User: The target is a DksA C4-type domain-containing protein from Bacillales: MDMNTNEIYSELRKTKQELLQRLEDHNGSPLVKPYILGELKDIESALNKLEKGTFGTCEISGEILPQDLLALIPILKSVEDCQTIRYFFRKT

The starting design is a nanobody: EVQLVESGGGLVQPGGSLRLSCAASGFTFSLYRMSWVRQAPGKGLEWIGRIFLKGGALYNPSLESLVTISRDNSKNTLYLQMNSLRAEDTATYYCARDLFLGAPPSFELMDYWGQGTTVTVSS

Predicted starting complex, target first:
């Protein structure tokens, strides 16, 4: 399936808003906050790449990342990240 | 108010199949990733899989041959199909709304959980 960057941008914006809201609603747990902040950082990086036109390349090697994985998980940054995800991916 | 209600649990024989449902309300279901998680008696949580907005899914590799996750956004319902069940699949099965985009799973970013439905696999 071809990657639709407009849909990816919209999904990332929505997820960002939900995570910001969660920080306001549940800002009492030290266990959750670092995960939310880390996710927000990754979302901001992906949004910046979409705006600059560099989305979809490995930030280490510059290789083009698999578009089918990016359509599901747009915060993927590297070939190594994609290899980790394929461990979880169902072929059938 | 966000609510998730699992159903479809029960007693099943080894080798049998079962389909669990998770009815969602109080939020726009089609805009959220969802996960299934299980907990065997006396054990910790075990993530089963996550389904994305349009139906693609990631699975725990140890379970991928046994389970299929699907969703019907028009019915606000998440499904778990389980096949070839064994006694070790006896557990309480939970659906959860999942805010986490990455892998491996993070239970801390599953912000709403159902009460669970119990599956017992016994001869």
């Amino acid at each position: 399936m071809d990657m639709n960057t407009n849909e990816i941008y919209s999904e990332l914006r929505k997820t960002k808003q939900e995570l910001l809201q969660r920080l306001e609603d549940h800002n009492g747990s030290p266990l959750v906050k670092p995960y939310i902040l880390g996710e927000l950082k990754d979302i901001e990086s992906a949004l910046n790449k979409l705006e600059k036109g560099t989305f979809g390349t490995c930030e280490i090697s510059g290789e083009i990342l698999p578009q089918d994985l990016l359509a599901l998980i747009p915060i993927l940054k590297s070939v190594e990240d994609c290899q980790t995800i394929r461990y979880f991916f169902r072929k059938t | 108010e966000v609510q998730l209600v699992e159903s479809g649990g029960g007693l099943v024989q080894p080798g049998g199949s079962l389909r669990l449902s998770c009815a969602a309300s109080g939020f726009t279901f089609s805009l959220y990733r969802m996960s299934w998680v299980r907990q065997a008696p006396g054990k910790g949580l075990e993530w089963i899989g996550r389904i994305f907005l349009k139906g693609g899914a990631l699975y725990n590799p140890s379970l991928e041959s046994l389970v299929t996750i699907s969703r019907d956004n028009s019915k606000n319902t998440l499904y778990l199909q389980m096949n070839s069940l064994r006694a070790e699949d006896t557990a309480t099965y939970y659906c959860a709304r999942d805010l986490f985009l990455g892998a491996p799973p993070s239970f801390e970013l599953m912000d709403y959980w159902g009460q669970g439905t119990t599956v017992t696999v016994s001869s």

How does it sit on the target?

Reply: Every structure and binding outcome here is computed rather than measured. Numbering is sequential along each chain, not by an antibody scheme.

CDR1 lies along the target helix bearing Glu11, Lys14 and Glu18. CDR2 and nearby framework cover the target's Leu72, Phe88 and Arg90, while CDR3 reaches its Tyr35, Glu39 and Ile75.

User: The first trial swaps in L58M and L101H. Binder Leu58 rests on target Phe88 and Phe89; binder Leu101 meets target Glu39, Ile43 and Ile75. Does the variant retain, exceed or fall short of the starting binding?

Reply: It is predicted to far exceed it, and becomes the working design. Met58 adds target Ile85, while His101 lies against target Ile73 and Ile75. This trial alone cannot credit either swap.

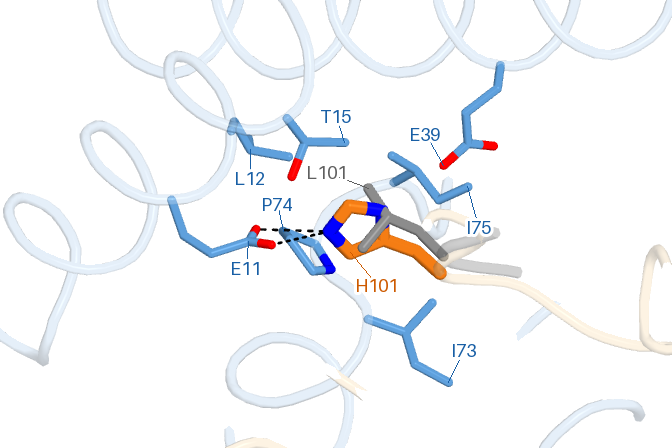
L101H, with the old side chain gray, the new one orange, and target residues including Glu39, Ile73 and Ile75 blue. Here and below, any dashes link polar atoms that lie close in one sampled model; a bond that most other predictions lack is treated as absent in the text.

User: Classify L31S with E108D as affinity-enhancing, affinity-reducing or neutral. The old residues only graze target Lys14 and Val32, respectively.

Reply: Strongly affinity-reducing, in the prediction. The replacements make similarly faint contacts, which leaves the loss unexplained.

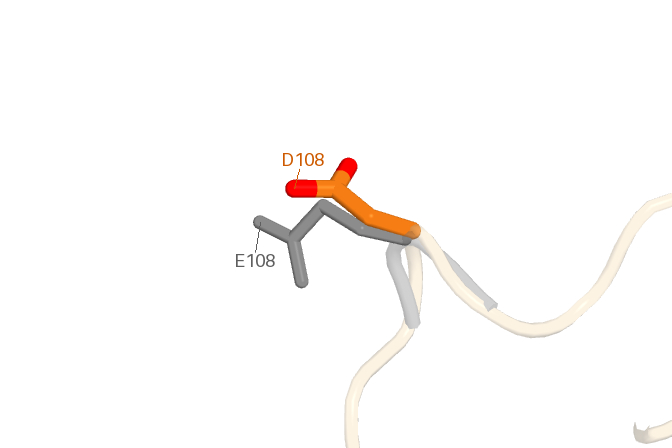
E108D, with the old binder laid onto the new pose and no target residue close enough to draw.

User: Binder Tyr59 pairs backbones with target Phe88 and leans on target Arg90; binder Met110 has no steady contact. Does Y59D with M110Q reduce affinity?

Reply: Yes, predicted affinity drops sharply, and no reliable binding arrangement emerges. Losing the ring against the arginine may contribute, but either swap could be responsible.

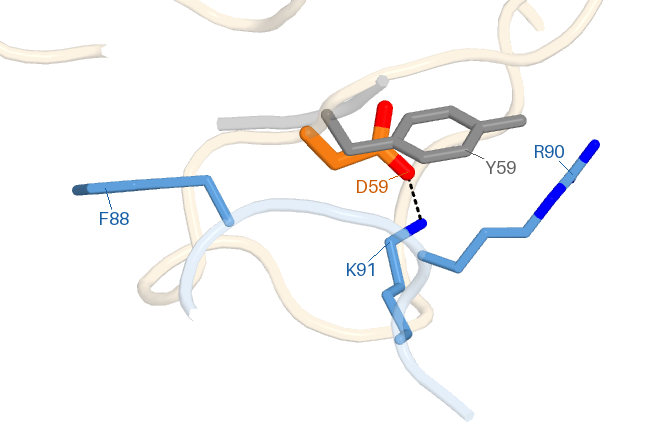
Y59D beside target Phe88, Arg90 and Lys91.

User: In the working design, binder Arg33 holds no lasting target contact. With R33D, is binding tightened or loosened?

Reply: Greatly loosened, by the look of the model, which cannot place the binder with confidence. An acidic side chain may be repelled by nearby target Glu11.

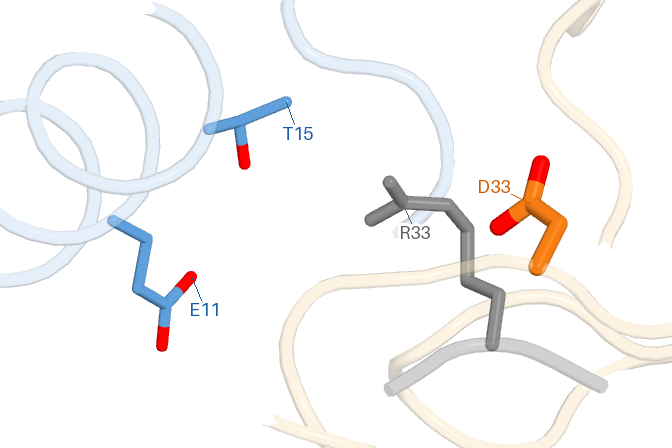
R33D near target Glu11 and Thr15.

User: Binder Met58 touches target Ile85, Phe88 and Phe89. Does M58L impair binding?

Reply: No, it improves predicted binding and joins His101 in the working design. Leucine keeps those contacts and adds target Leu72, so its branched shape may fit this hydrophobic patch better. His101, now the only difference from the start, probably explains the earlier gain.

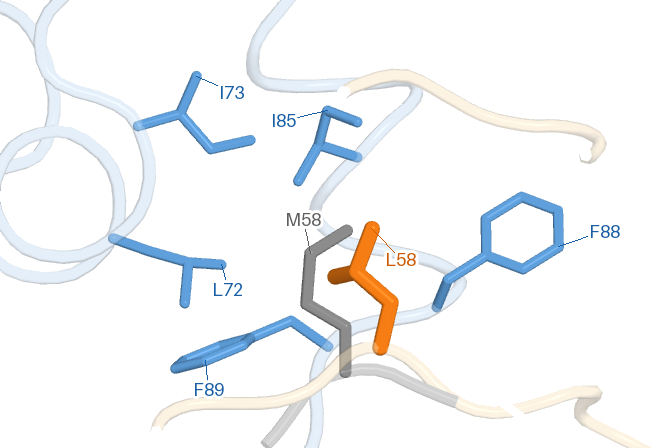
M58L among target Leu72, Ile85, Phe88 and Phe89.

User: Binder Pro104 just brushes target Phe88. Does the P104G variant bind less or more avidly?

Reply: Much less avidly, as modelled. Glycine has no steady contact, and the binder shifts, its Arg33 trading a salt bridge with target Glu39 for one with target Glu11. Proline's rigidity may support this particular version of CDR3.

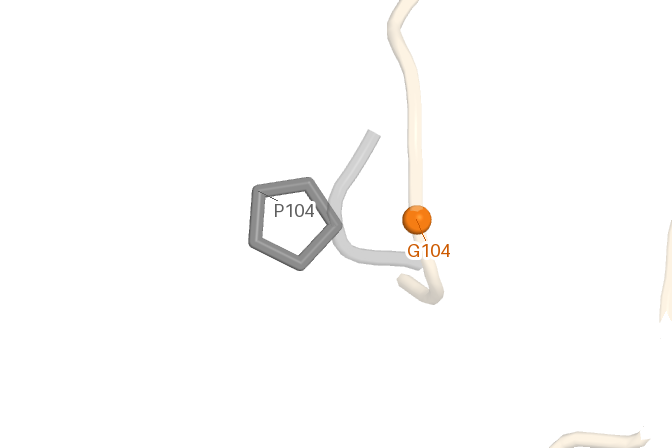
P104G, with the old binder overlaid on the new pose and no target residue within drawing range.

User: Next come F52T, L58T, H101L and P104G together. Phe52 touches target Leu72 and Ile73, Leu58 covers the hydrophobic patch, and Pro104 skims it. His101 hydrogen-bonds to target Tyr35 and Glu39. Does the variant retain, exceed or fall short of the working design's binding?

Reply: It exceeds it in the prediction, and all four swaps carry forward. The binder shifts, with Thr52 on target Leu72, Thr58 on target Phe88 and Phe89, and Gly104 hardly touching. Leu101 nestles among the target's Glu11, Thr15, Glu39, Ile43 and Ile75. Binder Arg33 forms a salt bridge with target Glu11 and hydrogen-bonds to the backbone of target Leu72.

No single swap earns the credit. Since P104G is unfavorable alone, its effect apparently depends on its companions.

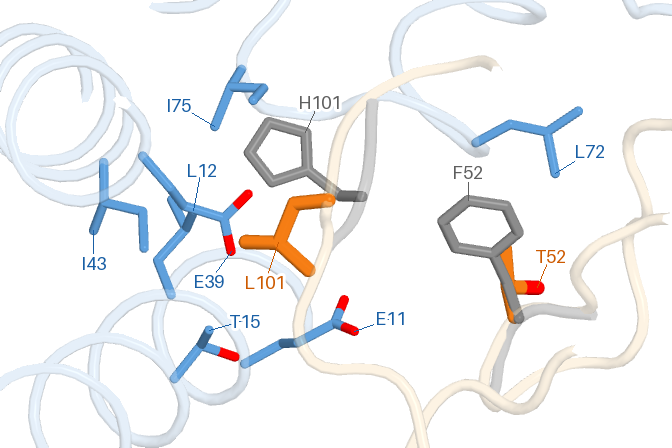
H101L and F52T near target Glu11, Glu39, Ile43 and Leu72, with the old binder laid onto the new pose.

User: R33Y replaces the arginine linking target Glu11 and Leu72. Is it affinity-enhancing, affinity-reducing or neutral?

Reply: Strongly affinity-reducing, by prediction, with no dependable placement of the binder. Tyrosine cannot supply the positive charge for that salt bridge, a likely cause.

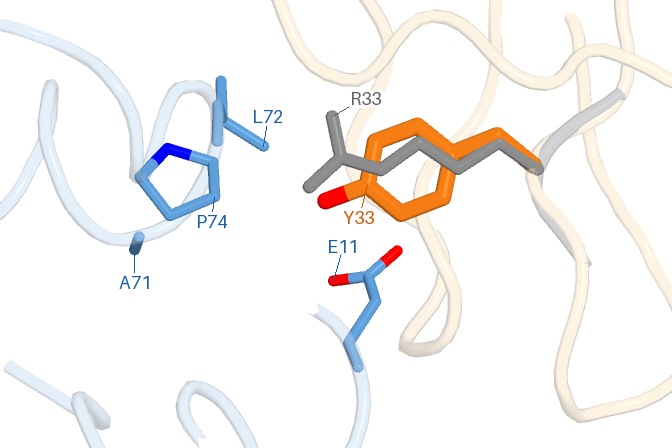
R33Y near target Glu11 and Leu72, with the variant laid onto the earlier pose.

User: Binder Tyr32 hydrogen-bonds to target Glu18, and binder Tyr59 to target Arg90. Does Y32D with Y59S reduce affinity?

Reply: Yes, computed affinity decreases. Asp32 gains a salt bridge to target Lys14 but gives up target Glu18. Ser59 keeps only the backbone pairing with target Phe88. The new bridge seemingly cannot make up for the lost tyrosine contacts.

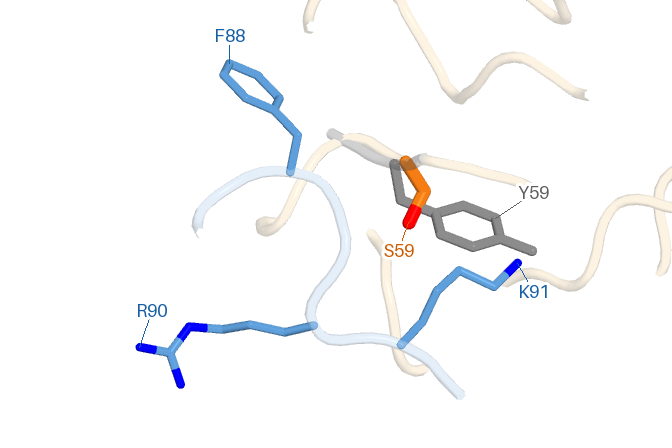
Y59S beside target Phe88, Arg90 and Lys91.

User: Binder Leu101 occupies the pocket around target Ile43 and Ile75. Does L101F tighten or loosen binding?

Reply: Seemingly neither, in the model, so leucine stays. Phenylalanine keeps the backbone hydrogen bond to target Glu39 and also reaches target Leu12 and Pro74. The pocket appears to accept extra bulk without rewarding it.

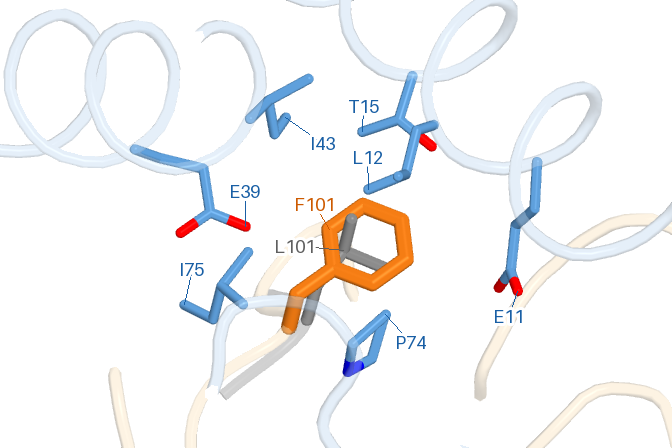
L101F among target Leu12, Glu39, Ile43, Pro74 and Ile75.

User: Binder Gly102 lightly touches target Glu39, Ile73 and Ile75. Does G102E impair binding?

Reply: Yes, predicted binding is badly impaired. The glutamate rests on target Ile75 but sits close to target Glu39 and Asp42, which probably repel it. Some contacts with target Phe88 and Arg90 also disappear.

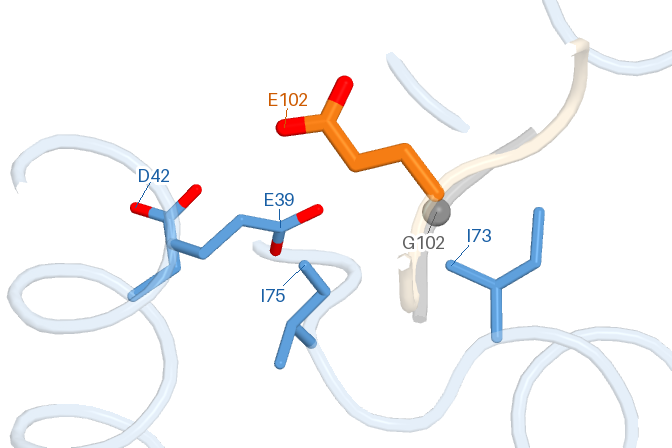
G102E near target Glu39, Asp42, Ile73 and Ile75.

User: Y32F removes the hydroxyl from the tyrosine bonded to target Glu18. Does this variant bind less or more avidly?

Reply: About equally avidly, as computed, and the working design keeps tyrosine. Phenylalanine lies against target Lys14 and Glu18, suggesting that a ring suffices without the hydrogen bond.

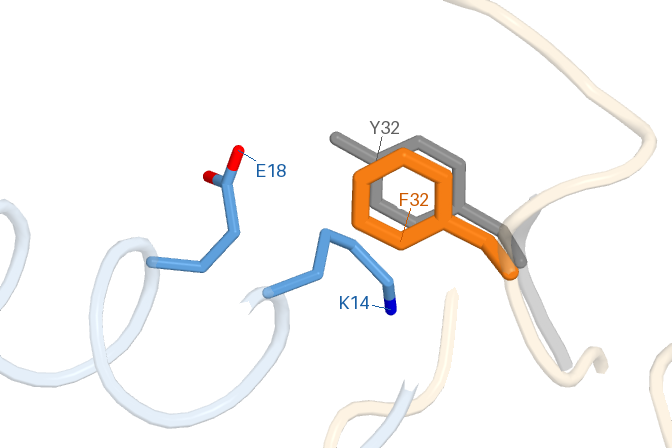
Y32F beside target Lys14 and Glu18.

User: Binder Tyr59 holds target Arg90, while binder Asp111 touches target Arg22 near the like-charged target Glu18. Does Y59M with D111Y retain, exceed or fall short of the working design's binding?

Reply: It is predicted to fall short. Tyr111 meets target Arg22 and His26, but Met59 keeps only its backbone pairing, and binder Val67 and Thr68 lose their hydrogen bonds to target Arg90. That loss may outweigh any relief from repulsion, though the swaps are not separated.

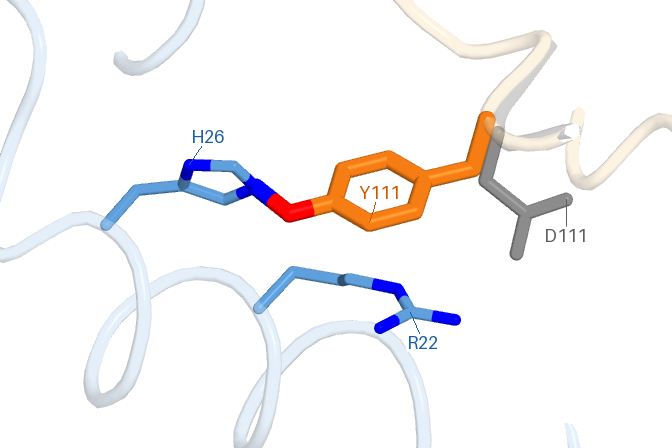
D111Y beside target Arg22 and His26.

User: Classify the effect on affinity of L53Y, Y59N, F100I and D111R together. In order, the old residues touch the target's Glu11, Arg90, Glu39 (faintly) and Arg22.

Reply: Strongly affinity-reducing, according to the prediction. The complex is too uncertain to read contacts from, so the loss cannot be traced to one swap.

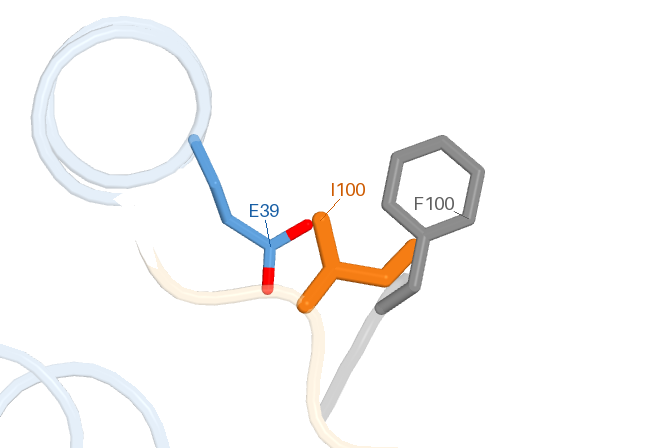
F100I near target Glu39, with the variant laid onto the earlier pose.

User: Do R33K, T52I, F100Y and E108T together reduce affinity? Arg33 links target Glu11 and Leu72, Thr52 touches that leucine, Phe100 grazes target Glu39, and Glu108 hydrogen-bonds to target Tyr35.

Reply: Yes, modelled affinity falls steeply. Ile52 and Tyr100 make much the same contacts as before. Lys33 keeps the salt bridge but loses the bond to target Leu72, and Thr108 gives up the bond to target Tyr35 while its backbone gains one to target Arg22. Those lost bonds may matter, but neither is isolated.

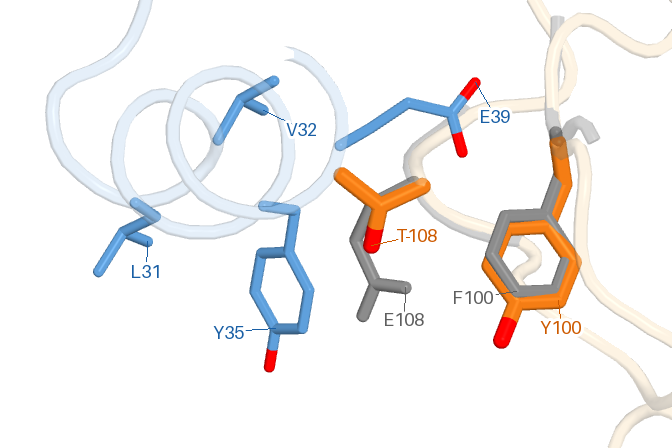
E108T and F100Y near target Val32, Tyr35 and Glu39.

User: Binder Leu31 rests on target Lys14 and hydrogen-bonds to it through the backbone. With L31Y, is binding tightened or loosened?

Reply: Neither, by the look of the prediction, so leucine remains. Tyrosine loses the packing but preserves the backbone bond, which may be the more useful contact.

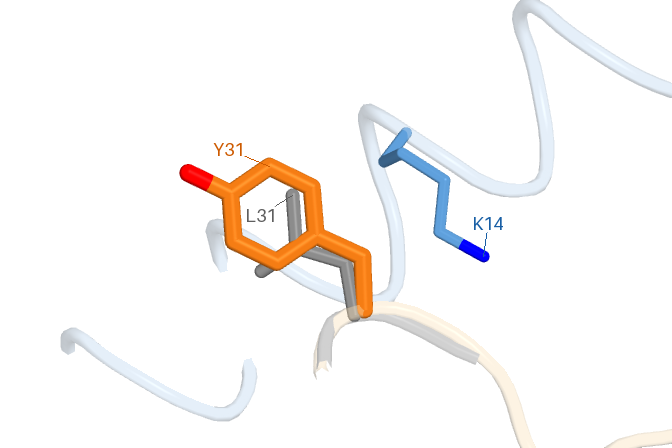
L31Y beside target Lys14.

User: Binder Phe100 only skims target Glu39. Does F100G impair binding?

Reply: Yes, binding is expected to suffer. Glycine skims the same residue, but neighboring binder Leu101 loses packing against target Glu11 and Glu39. A more flexible loop may seat that leucine less well.

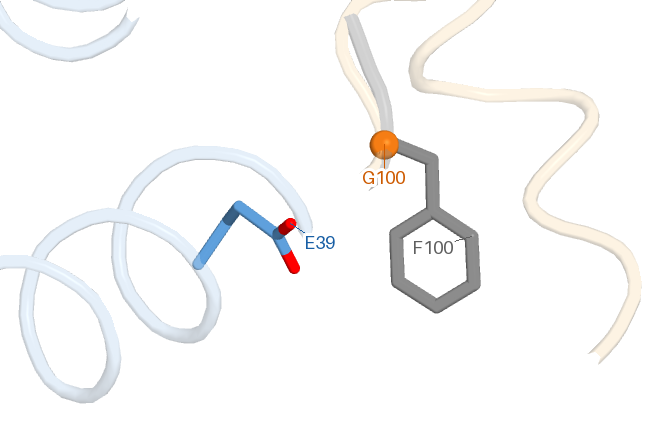
F100G near target Glu39.

User: Which design ranks best overall?

Reply: The working design from the seventh trial, predicted to bind far better than the start. Its net swaps are F52T, L58T and P104G: EVQLVESGGGLVQPGGSLRLSCAASGFTFSLYRMSWVRQAPGKGLEWIGRITLKGGATYNPSLESLVTISRDNSKNTLYLQMNSLRAEDTATYYCARDLFLGAGPSFELMDYWGQGTTVTVSS

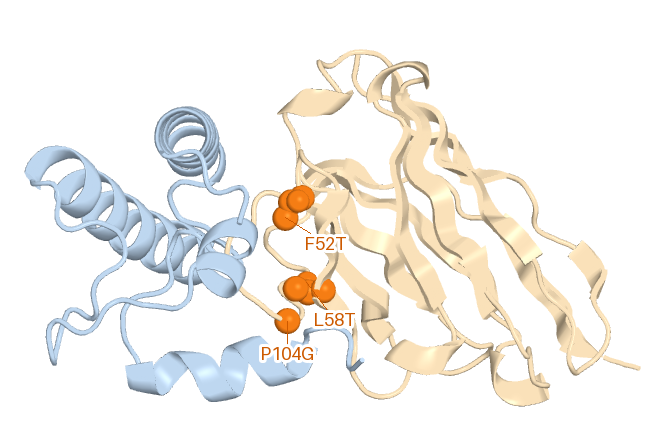
The final complex, with the target pale blue, the binder pale orange, and side chains that differ from the start as orange spheres.

User: What does this target want from a binder?

Reply: The predictions favor arginine at binder position 33, reaching both target Glu11 and the backbone of target Leu72. They favor leucine or phenylalanine at 101 for the pocket by target Ile43 and Ile75, although histidine suits an earlier arrangement. Position 32 takes either tyrosine or phenylalanine against target Glu18.

Binder Tyr59 and nearby framework hold target Phe88 and Arg90. Every variant replacing that tyrosine fares worse, though always alongside other swaps. Threonines at 52 and 58 with glycine at 104 are favored as a set with Leu101.

The predictions argue against acidic side chains at binder positions 33 and 102, which face acidic target residues, and against tyrosine at 33, glycine at 100, or glycine at 104 introduced alone.